User: A glutamine on a loop, near two strand phenylalanines, marks this site on the CBM-cenC domain-containing protein of Erwinia tracheiphila.

The target is: MEEKIMTKNLVTNGDFENGLTGWGYSGEPPVVLKEDGISFIRIPAGTFLTQDISPLTIGGKYTFSIKAKASGGFDPNGVMSTRSYNDSTNHEIEPITGEFNVFSSIHSAKVDIKTQIFMLNQGVDQIDGVYLDITNIQFYEN

The starting nanobody is: QVQLVESGGGLVQVGGSLRLSCVVSGSDGDLEYIGWYRQAPGKRREMVADIIIGGSIRYAGSVKGRFTISRDNAKKTSYLQMNNVKPEDTGVYYCRLISESNYWGQGTQVTVSS

Computed backbone of the complex, before any changes:
């Protein structure tokens, strides 16, 4: 059996081809959309997404990668995090309106339990229609 | 009717300490997401620290090592301990609860004087 299955992407349904399956979220369910053959989730300000990716190998280095764009013509202040108890890696992102770009961070695991990936549209409720659109979510050991 | 009330703001000298509290009322169960944000005049409101269910904590780089967020679920209260404060920490501090909706407190002013 090939090891690449177990050492590849730990994220399930990161392309949202299976709706919201596998994803935790705050508030009302965010909308999954499909444009130009690309499925993505659209999250409004104050909405977060999570998925458990535990356990990790202590001392392991992991890449957390997403594709994201802004929609609604404004600049949502987003963050992508790998979050464990008292051990987190955080990468604030400034997506470009209308065009998906790749954002990534490196996480060096210090703990092996209760690790989640976490993505939040940090915007305040000042501007209606400001969205963070996300797809192609991956988390893999380097 | 969820309500968030911040307290503990005030005047503090550079290098000093201050403890902010955020009491949540009207919410059932544990606090799923509680965050502290701040806003200086003429600037956008920015994240300072947050904590989610399961206990993971995030800090803004500008406060890491100086500020500590905590929560007491029995009292439905979050705390922000601010140590070694700097002039750039001046602003209105808000707590944010994210649950079935987004909730904000009315804020508490922190002013760092030299």
């Amino acid at each position: 059996m090939e090891e690449k299955i177990m050492t590849k992407n730990l994220v399930t349904n990161g392309d949202f081809e299976n709706g919201l399956t596998g994803w935790g979220y705050s508030g009302e369910p965010p909308v999954v959309l499909k444009e130009d053959g690309i499925s993505f989730i659209r999250i409004p300000a104050g909405t977060f997404l999570t998925q458990d990716i535990s356990p990790l190998t202590i001392g392991g280095k992991y890449t957390f990668s997403i594709k994201a764009k802004a929609s609604g013509g404004f600049d949502p202040n987003g963050v992508m995090s790998t979050r464990s108890y008292n051990d987190s890696t955080n990468h604030e992102i400034e997506p470009i309106t209308g065009e998906f770009n790749v954002f990534s961070s490196i996480h060096s695991a210090k703990v092996d339990i209760k690790t989640q990936i976490f993505m939040l549209n940090q915007g305040v409720d000042q501007i209606d229609g400001v969205y963070l659109d996300i797809t192609n979510i991956q988390f893999y050991e380097n | 009717q969820v309500q968030l009330v911040e307290s503990g703001g005030g005047l503090v000298q550079v290098g000093g300490s201050l403890r902010l509290s955020c009491v949540v009322s009207g919410s059932d169960g544990d606090l799923e997401y509680i965050g502290w944000y701040r806003q200086a005049p003429g600037k956008r409101r920015e994240m300072v620290a947050d904590i989610i269910i399961g206990g993971s904590i995030r800090y803004a780089g500008s406060v890491k090592g100086r500020f500590t967020i905590s929560r007491d679920n029995a009292k439905k209260t979050s705390y922000l301990q601010m140590n070694n404060v700097k002039p750039e920490d001046t602003g209105v501090y808000y707590c944010r609860l994210i649950s079935e909706s987004n909730y904000w407190g009315q804020g508490t002013q922190v002013t760092v004087s030299s």

How do they meet?

Advisor: All structures and outcomes here come from computation, not experiment. Numbering runs sequentially along each chain, without an antibody scheme. Binder Tyr33, Ile52 and Ile98 cover the target's hydrophobic patch of Phe48, Phe118 and Leu120. Binder Arg58 and Arg96 hydrogen-bond to that glutamine, target Gln122.

User: If we swap p.Asp50Tyr, p.Ile57Leu and p.Arg58Tyr into the binder, does its predicted hold change?

Advisor: Yes, it weakens greatly, so the start remains our baseline. No reliable pose emerges. Binder Asp50 gives up the charge that pairs with target Arg83, and two tyrosines may crowd CDR2.

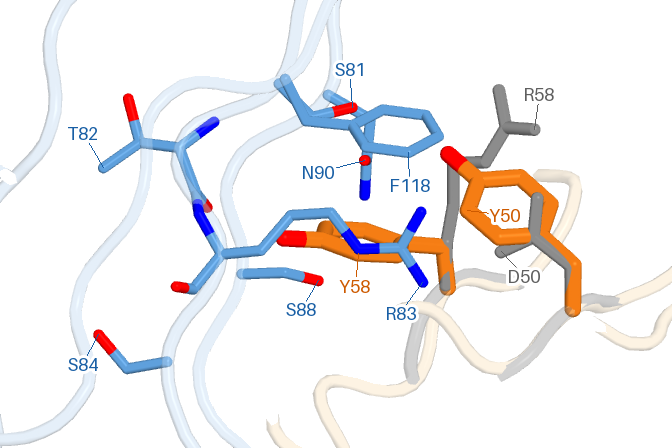
Changes p.Arg58Tyr and p.Asp50Tyr are overlaid on the earlier pose near target Arg83 and Asn90, with old side chains gray, new ones orange and the target blue. Here and below, any dashes link polar atoms that lie close in one sampled model; the description keeps to bonds found in a majority of the models.

User: With p.Gly55Asp, p.Ser99Gly and p.Ser101Gly, would the modelled binder hold more firmly?

Advisor: Yes, more firmly in the prediction, and this variant becomes the baseline. Binder position 99 loses its backbone hydrogen bond to target Gly27, while 55 and 101 make no steady contact. The pose shifts, perhaps because glycines loosen CDR3: binder Tyr37 now meets target Val124, and binder Arg58 forms a salt bridge with target Glu92.

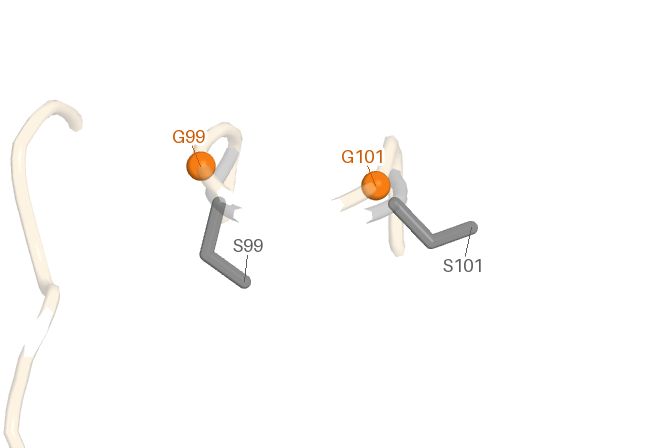
Changes p.Ser99Gly and p.Ser101Gly appear with no target residue close enough to draw.

User: Good or bad for predicted binding: p.Ile52Tyr, p.Ile57Ala and p.Glu100Met?

Advisor: Very bad. The new tyrosine only grazes target Arg83 and Phe118, binder position 57 stays out of contact, and methionine brushes target Gly27 as glutamate does. These contacts don't explain the drop.

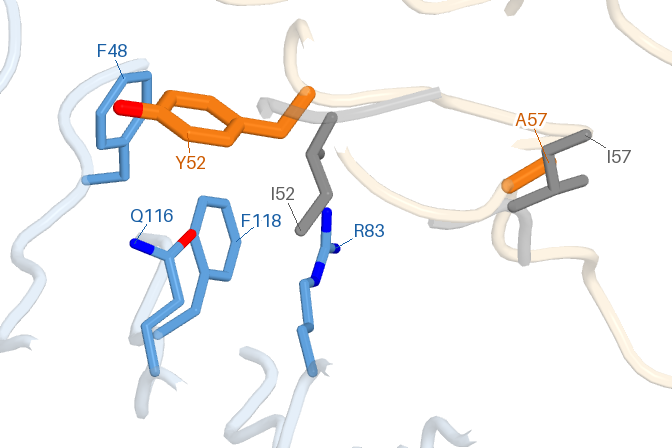
Changes p.Ile52Tyr and p.Ile57Ala appear with target Arg83 and Phe118.

User: Should p.Glu32Met, p.Tyr33Val and p.Ser56Gly go into affinity maturation?

Advisor: No; together they are predicted to undermine binding. In a shifted pose, methionine extends CDR1's contact from target Phe48 to Arg83 and Phe118. However, valine hardly reaches target Leu120, where tyrosine rests, and glycine loses a light touch on target Ser88.

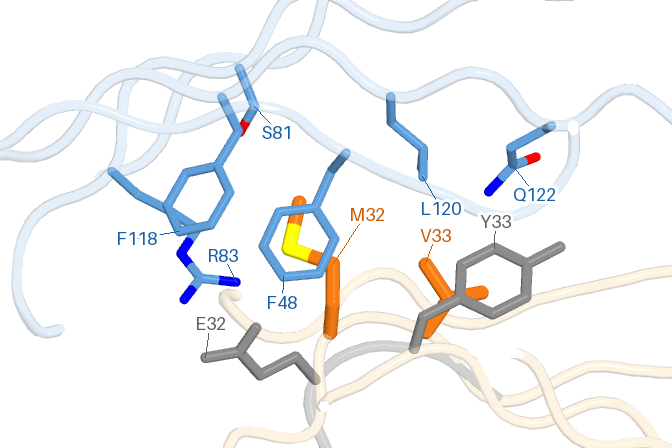
Changes p.Glu32Met and p.Tyr33Val appear in the new pose near target Phe48 and Leu120.

User: Are p.Arg58His, p.Arg96Asp and p.Asn102Tyr expected to enhance or reduce affinity?

Advisor: They are expected to reduce it sharply, with no dependable pose. Binder Arg96 in CDR3 donates hydrogen bonds to the backbone of target Gln122 and Gly123. Aspartate's side chain cannot, which may contribute.

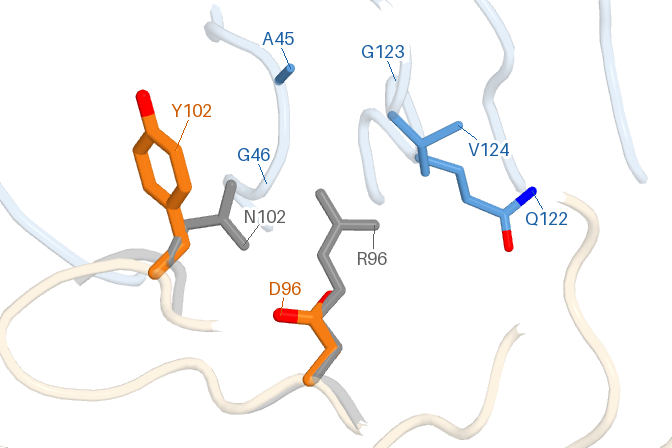
Changes p.Asn102Tyr and p.Arg96Asp are overlaid on the earlier pose near target Gly46 and Gln122.

User: Does swapping in p.Tyr33His, p.Ile52Glu and p.Ser56Gln alter the computed hold?

Advisor: Yes, it falls steeply, and the binder's placement becomes uncertain. Binder Tyr33 lies against target Leu120 in the baseline, and a more polar ring with a new charge nearby may suit that greasy surface poorly.

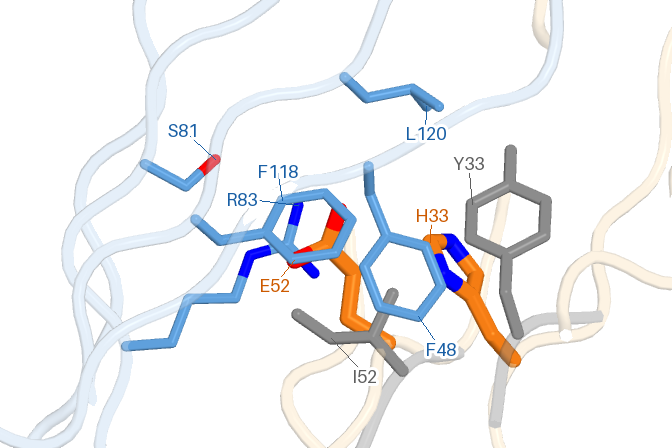
Changes p.Ile52Glu and p.Tyr33His are overlaid on the earlier pose near target Phe118 and Leu120.

User: Would p.Ser56Asn with p.Glu100Leu give a firmer predicted grip?

Advisor: No, a far looser one, without a trustworthy pose. The original residues merely brush target Ser88 and Gly27 respectively, so the contacts offer little explanation.

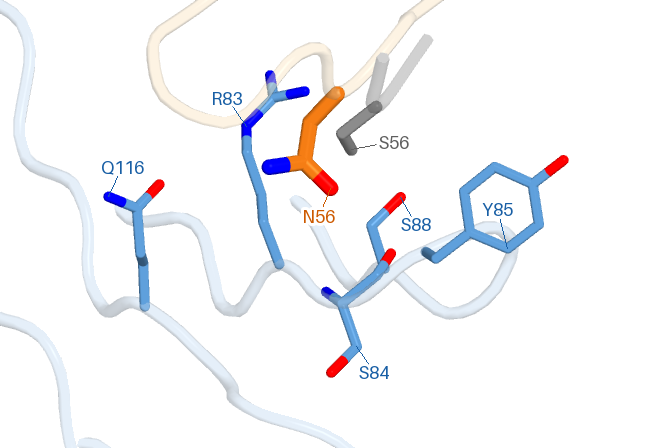
Change p.Ser56Asn appears with target Arg83 and Ser88.

User: Are p.Tyr33Leu, p.Arg58Met and p.Asn102Tyr good or bad for modelled binding?

Advisor: Very bad, and no clear pose results. Methionine keeps much of arginine's length but cannot pair with target Glu92. The other changes may disturb packing against target Leu120 and Gly46, so no single cause stands out.

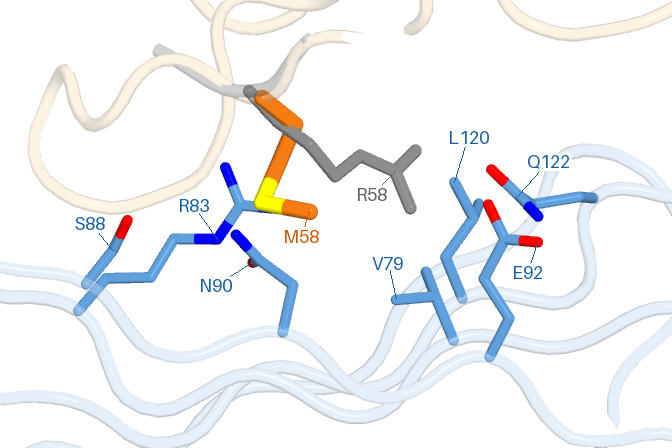
Change p.Arg58Met is overlaid on the earlier pose near target Glu92 and Gln122.

User: Do p.Arg58Ser and p.Arg96Leu belong in a maturation round?

Advisor: No; predicted binding suffers badly, leaving no credible pose. Both binder arginines reach target Gln122 in the baseline. Serine is short and leucine nonpolar, so the variant probably loses two ties to the same loop.

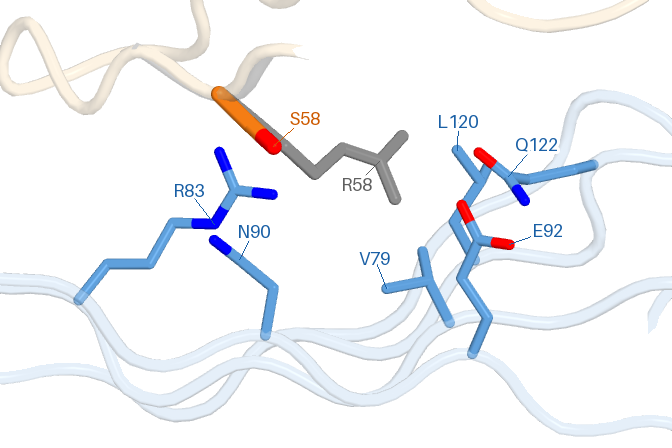
Change p.Arg58Ser is overlaid on the earlier pose near target Glu92 and Gln122.

User: Should we expect p.Gly54Pro, p.Ile98Lys and p.Glu100Asp to raise or lower affinity?

Advisor: Expect it to be much lower, with the pose unresolved. Binder Ile98 sits against target Gly46 and Phe48, where burying lysine's charge is probably costly. Proline could also strain CDR2.

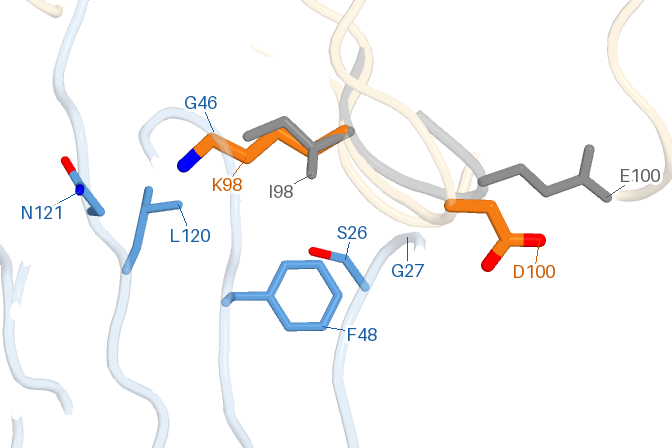
Changes p.Ile98Lys and p.Glu100Asp are overlaid on the earlier pose near target Gly27 and Phe48.

User: If we swap in p.Asp50Ser and p.Arg58Asp, is the predicted hold any different?

Advisor: Not really, and the baseline stays. Binder position 58 loses its bond to target Gln122 and now sets a negative charge beside target Glu92. Meanwhile, binder Ser50 brushes that glutamine and binder Tyr37 gains a hydrogen bond to its backbone, which may compensate.

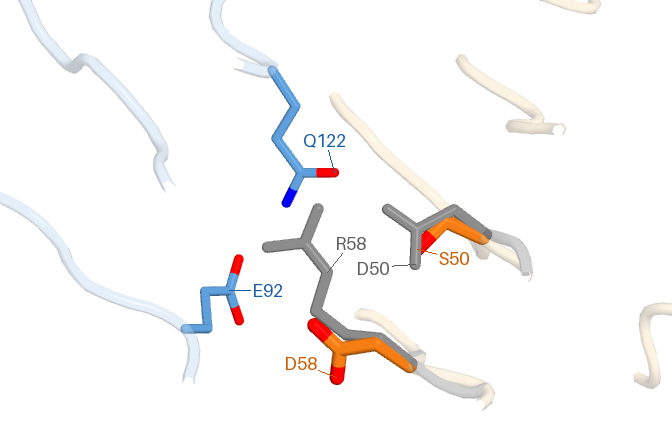
Changes p.Arg58Asp and p.Asp50Ser appear in the new pose with target Glu92 and Gln122.

User: With p.Ile53Val, p.Arg96Leu and p.Gly99Ala, would the modelled binder hold more firmly?

Advisor: No, the prediction is far weaker, with no settled pose. Binder positions 53 and 99 make little or no contact, so the likeliest cause is losing arginine's bonds to target Gln122 and Gly123.

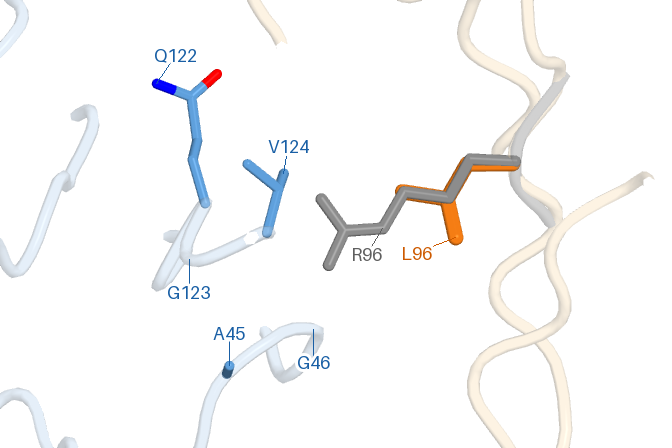
Change p.Arg96Leu is overlaid on the earlier pose near target Gln122 and Gly123.

User: Good or bad for computed binding: p.Arg58Gln and p.Asn102Leu?

Advisor: Very bad; the binder cannot be placed reliably. Glutamine can hydrogen-bond but lacks the charge to pair with target Glu92, and leucine may fit against target Gly46 less well than asparagine.

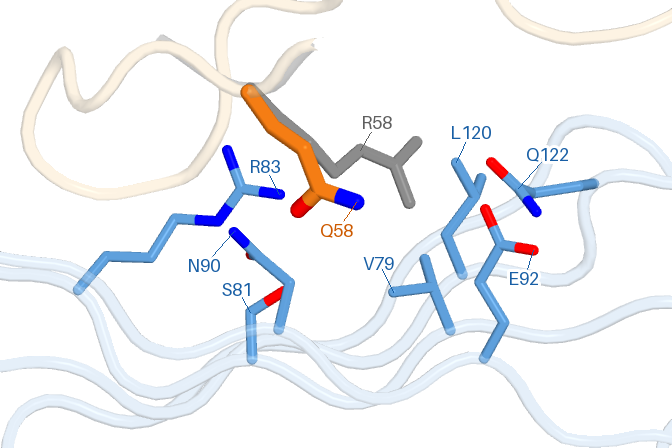
Change p.Arg58Gln is overlaid on the earlier pose near target Glu92 and Gln122.

User: Should maturation include p.Ile52Trp, p.Arg96Tyr and p.Glu100Gln?

Advisor: No; they are predicted to undermine binding severely, and no convincing pose appears. Tyrosine probably cannot reproduce arginine's bonds to target Gln122 and Gly123, while tryptophan may be too bulky for CDR2.

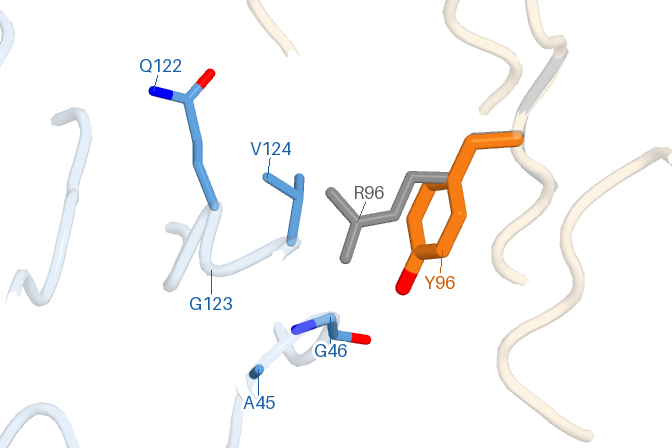
Change p.Arg96Tyr is overlaid on the earlier pose near target Gln122 and Gly123.

User: Are p.Tyr33Val and p.Ile57Leu expected to be affinity-enhancing or affinity-reducing?

Advisor: They are expected to be enhancing, and both join the baseline. Valine only skims target Leu120 and Gln122, and binder Leu57 makes no steady contact. Removing the ring may let CDR2 approach the target, but the same valine appears in an earlier, poorer variant, so its companions seem to matter.

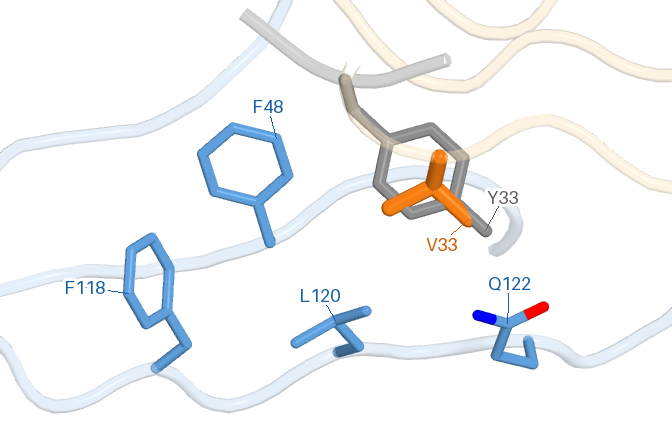
Change p.Tyr33Val appears with target Leu120 and Gln122.

User: Does the predicted hold change with p.Asp50Ser, p.Ile53Asn and p.Ser56Val?

Advisor: Yes, it improves greatly, making this variant the baseline. Binder Ser50 hydrogen-bonds to target Gln122, which aspartate only grazes, and binder Tyr37 bonds to that glutamine's backbone. Binder Ile52 leaves target Asn90 for the more hydrophobic Val79 and Leu120. These gains apparently outweigh the hydrogen bonds that binder positions 53 and 56 lose to target Asn90. The new valine still rests on that residue, and the new asparagine on target Arg83 and Phe118.

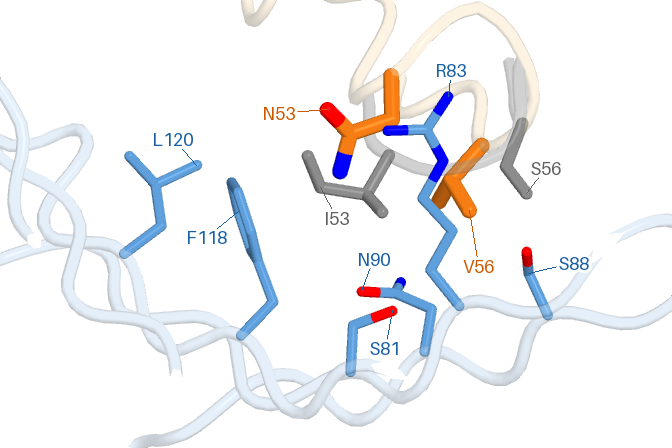
Changes p.Ile53Asn and p.Ser56Val appear with target Arg83, Asn90 and Phe118.

User: Would p.Val56Ile, p.Gly99Val and p.Glu100Lys make the modelled grip firmer?

Advisor: No, much less firm. Yet binder Ile56 still meets target Asn90, binder Lys100 keeps the backbone bond to target Gly27, and binder Asn53 gains a hydrogen bond to target Arg83. The contacts don't account for the loss, though CDR3 may need glycine's flexibility.

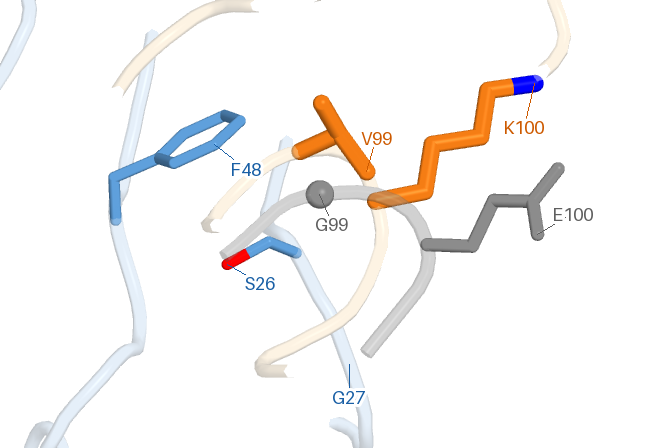
Changes p.Glu100Lys and p.Gly99Val appear with target Ser26, Gly27 and Phe48.

User: Which design comes out best overall?

Advisor: The one carrying p.Tyr33Val, p.Asp50Ser, p.Ile53Asn, p.Gly55Asp, p.Ser56Val, p.Ile57Leu, p.Ser99Gly and p.Ser101Gly. It has a confidently modelled interface and is predicted to bind far better than the start.

Its sequence is: QVQLVESGGGLVQVGGSLRLSCVVSGSDGDLEVIGWYRQAPGKRREMVASIINGDVLRYAGSVKGRFTISRDNAKKTSYLQMNNVKPEDTGVYYCRLIGEGNYWGQGTQVTVSS

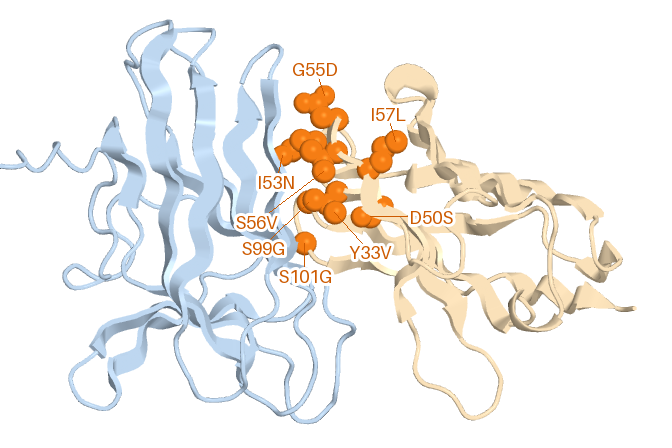
The whole complex shows the target in pale blue and the binder in pale orange, with side chains that differ from the start as orange spheres.

User: What does this target want from a binder?

Advisor: The predictions favor hydrogen-bonding partners around target Gln122, supplied by binder Tyr37, Ser50, Arg58 and Arg96. The two arginines also pair with target Glu92 and Asp125 respectively. Over target Phe48, Phe118 and Leu120, they favor modest aliphatic side chains: binder Val33, Ile52 and Ile98. In CDR3, the favored design has glycines at 99 and 101 flanking Glu100, whose backbone bonds to target Gly27.

They disfavor replacing binder Arg96 or Glu100, aromatic bulk at 52, and charge at 52 or 98. Losing binder Arg58 is tolerated only in the variant pairing Asp58 with Ser50. Every variant combines changes, so these preferences remain inferences about residues working together.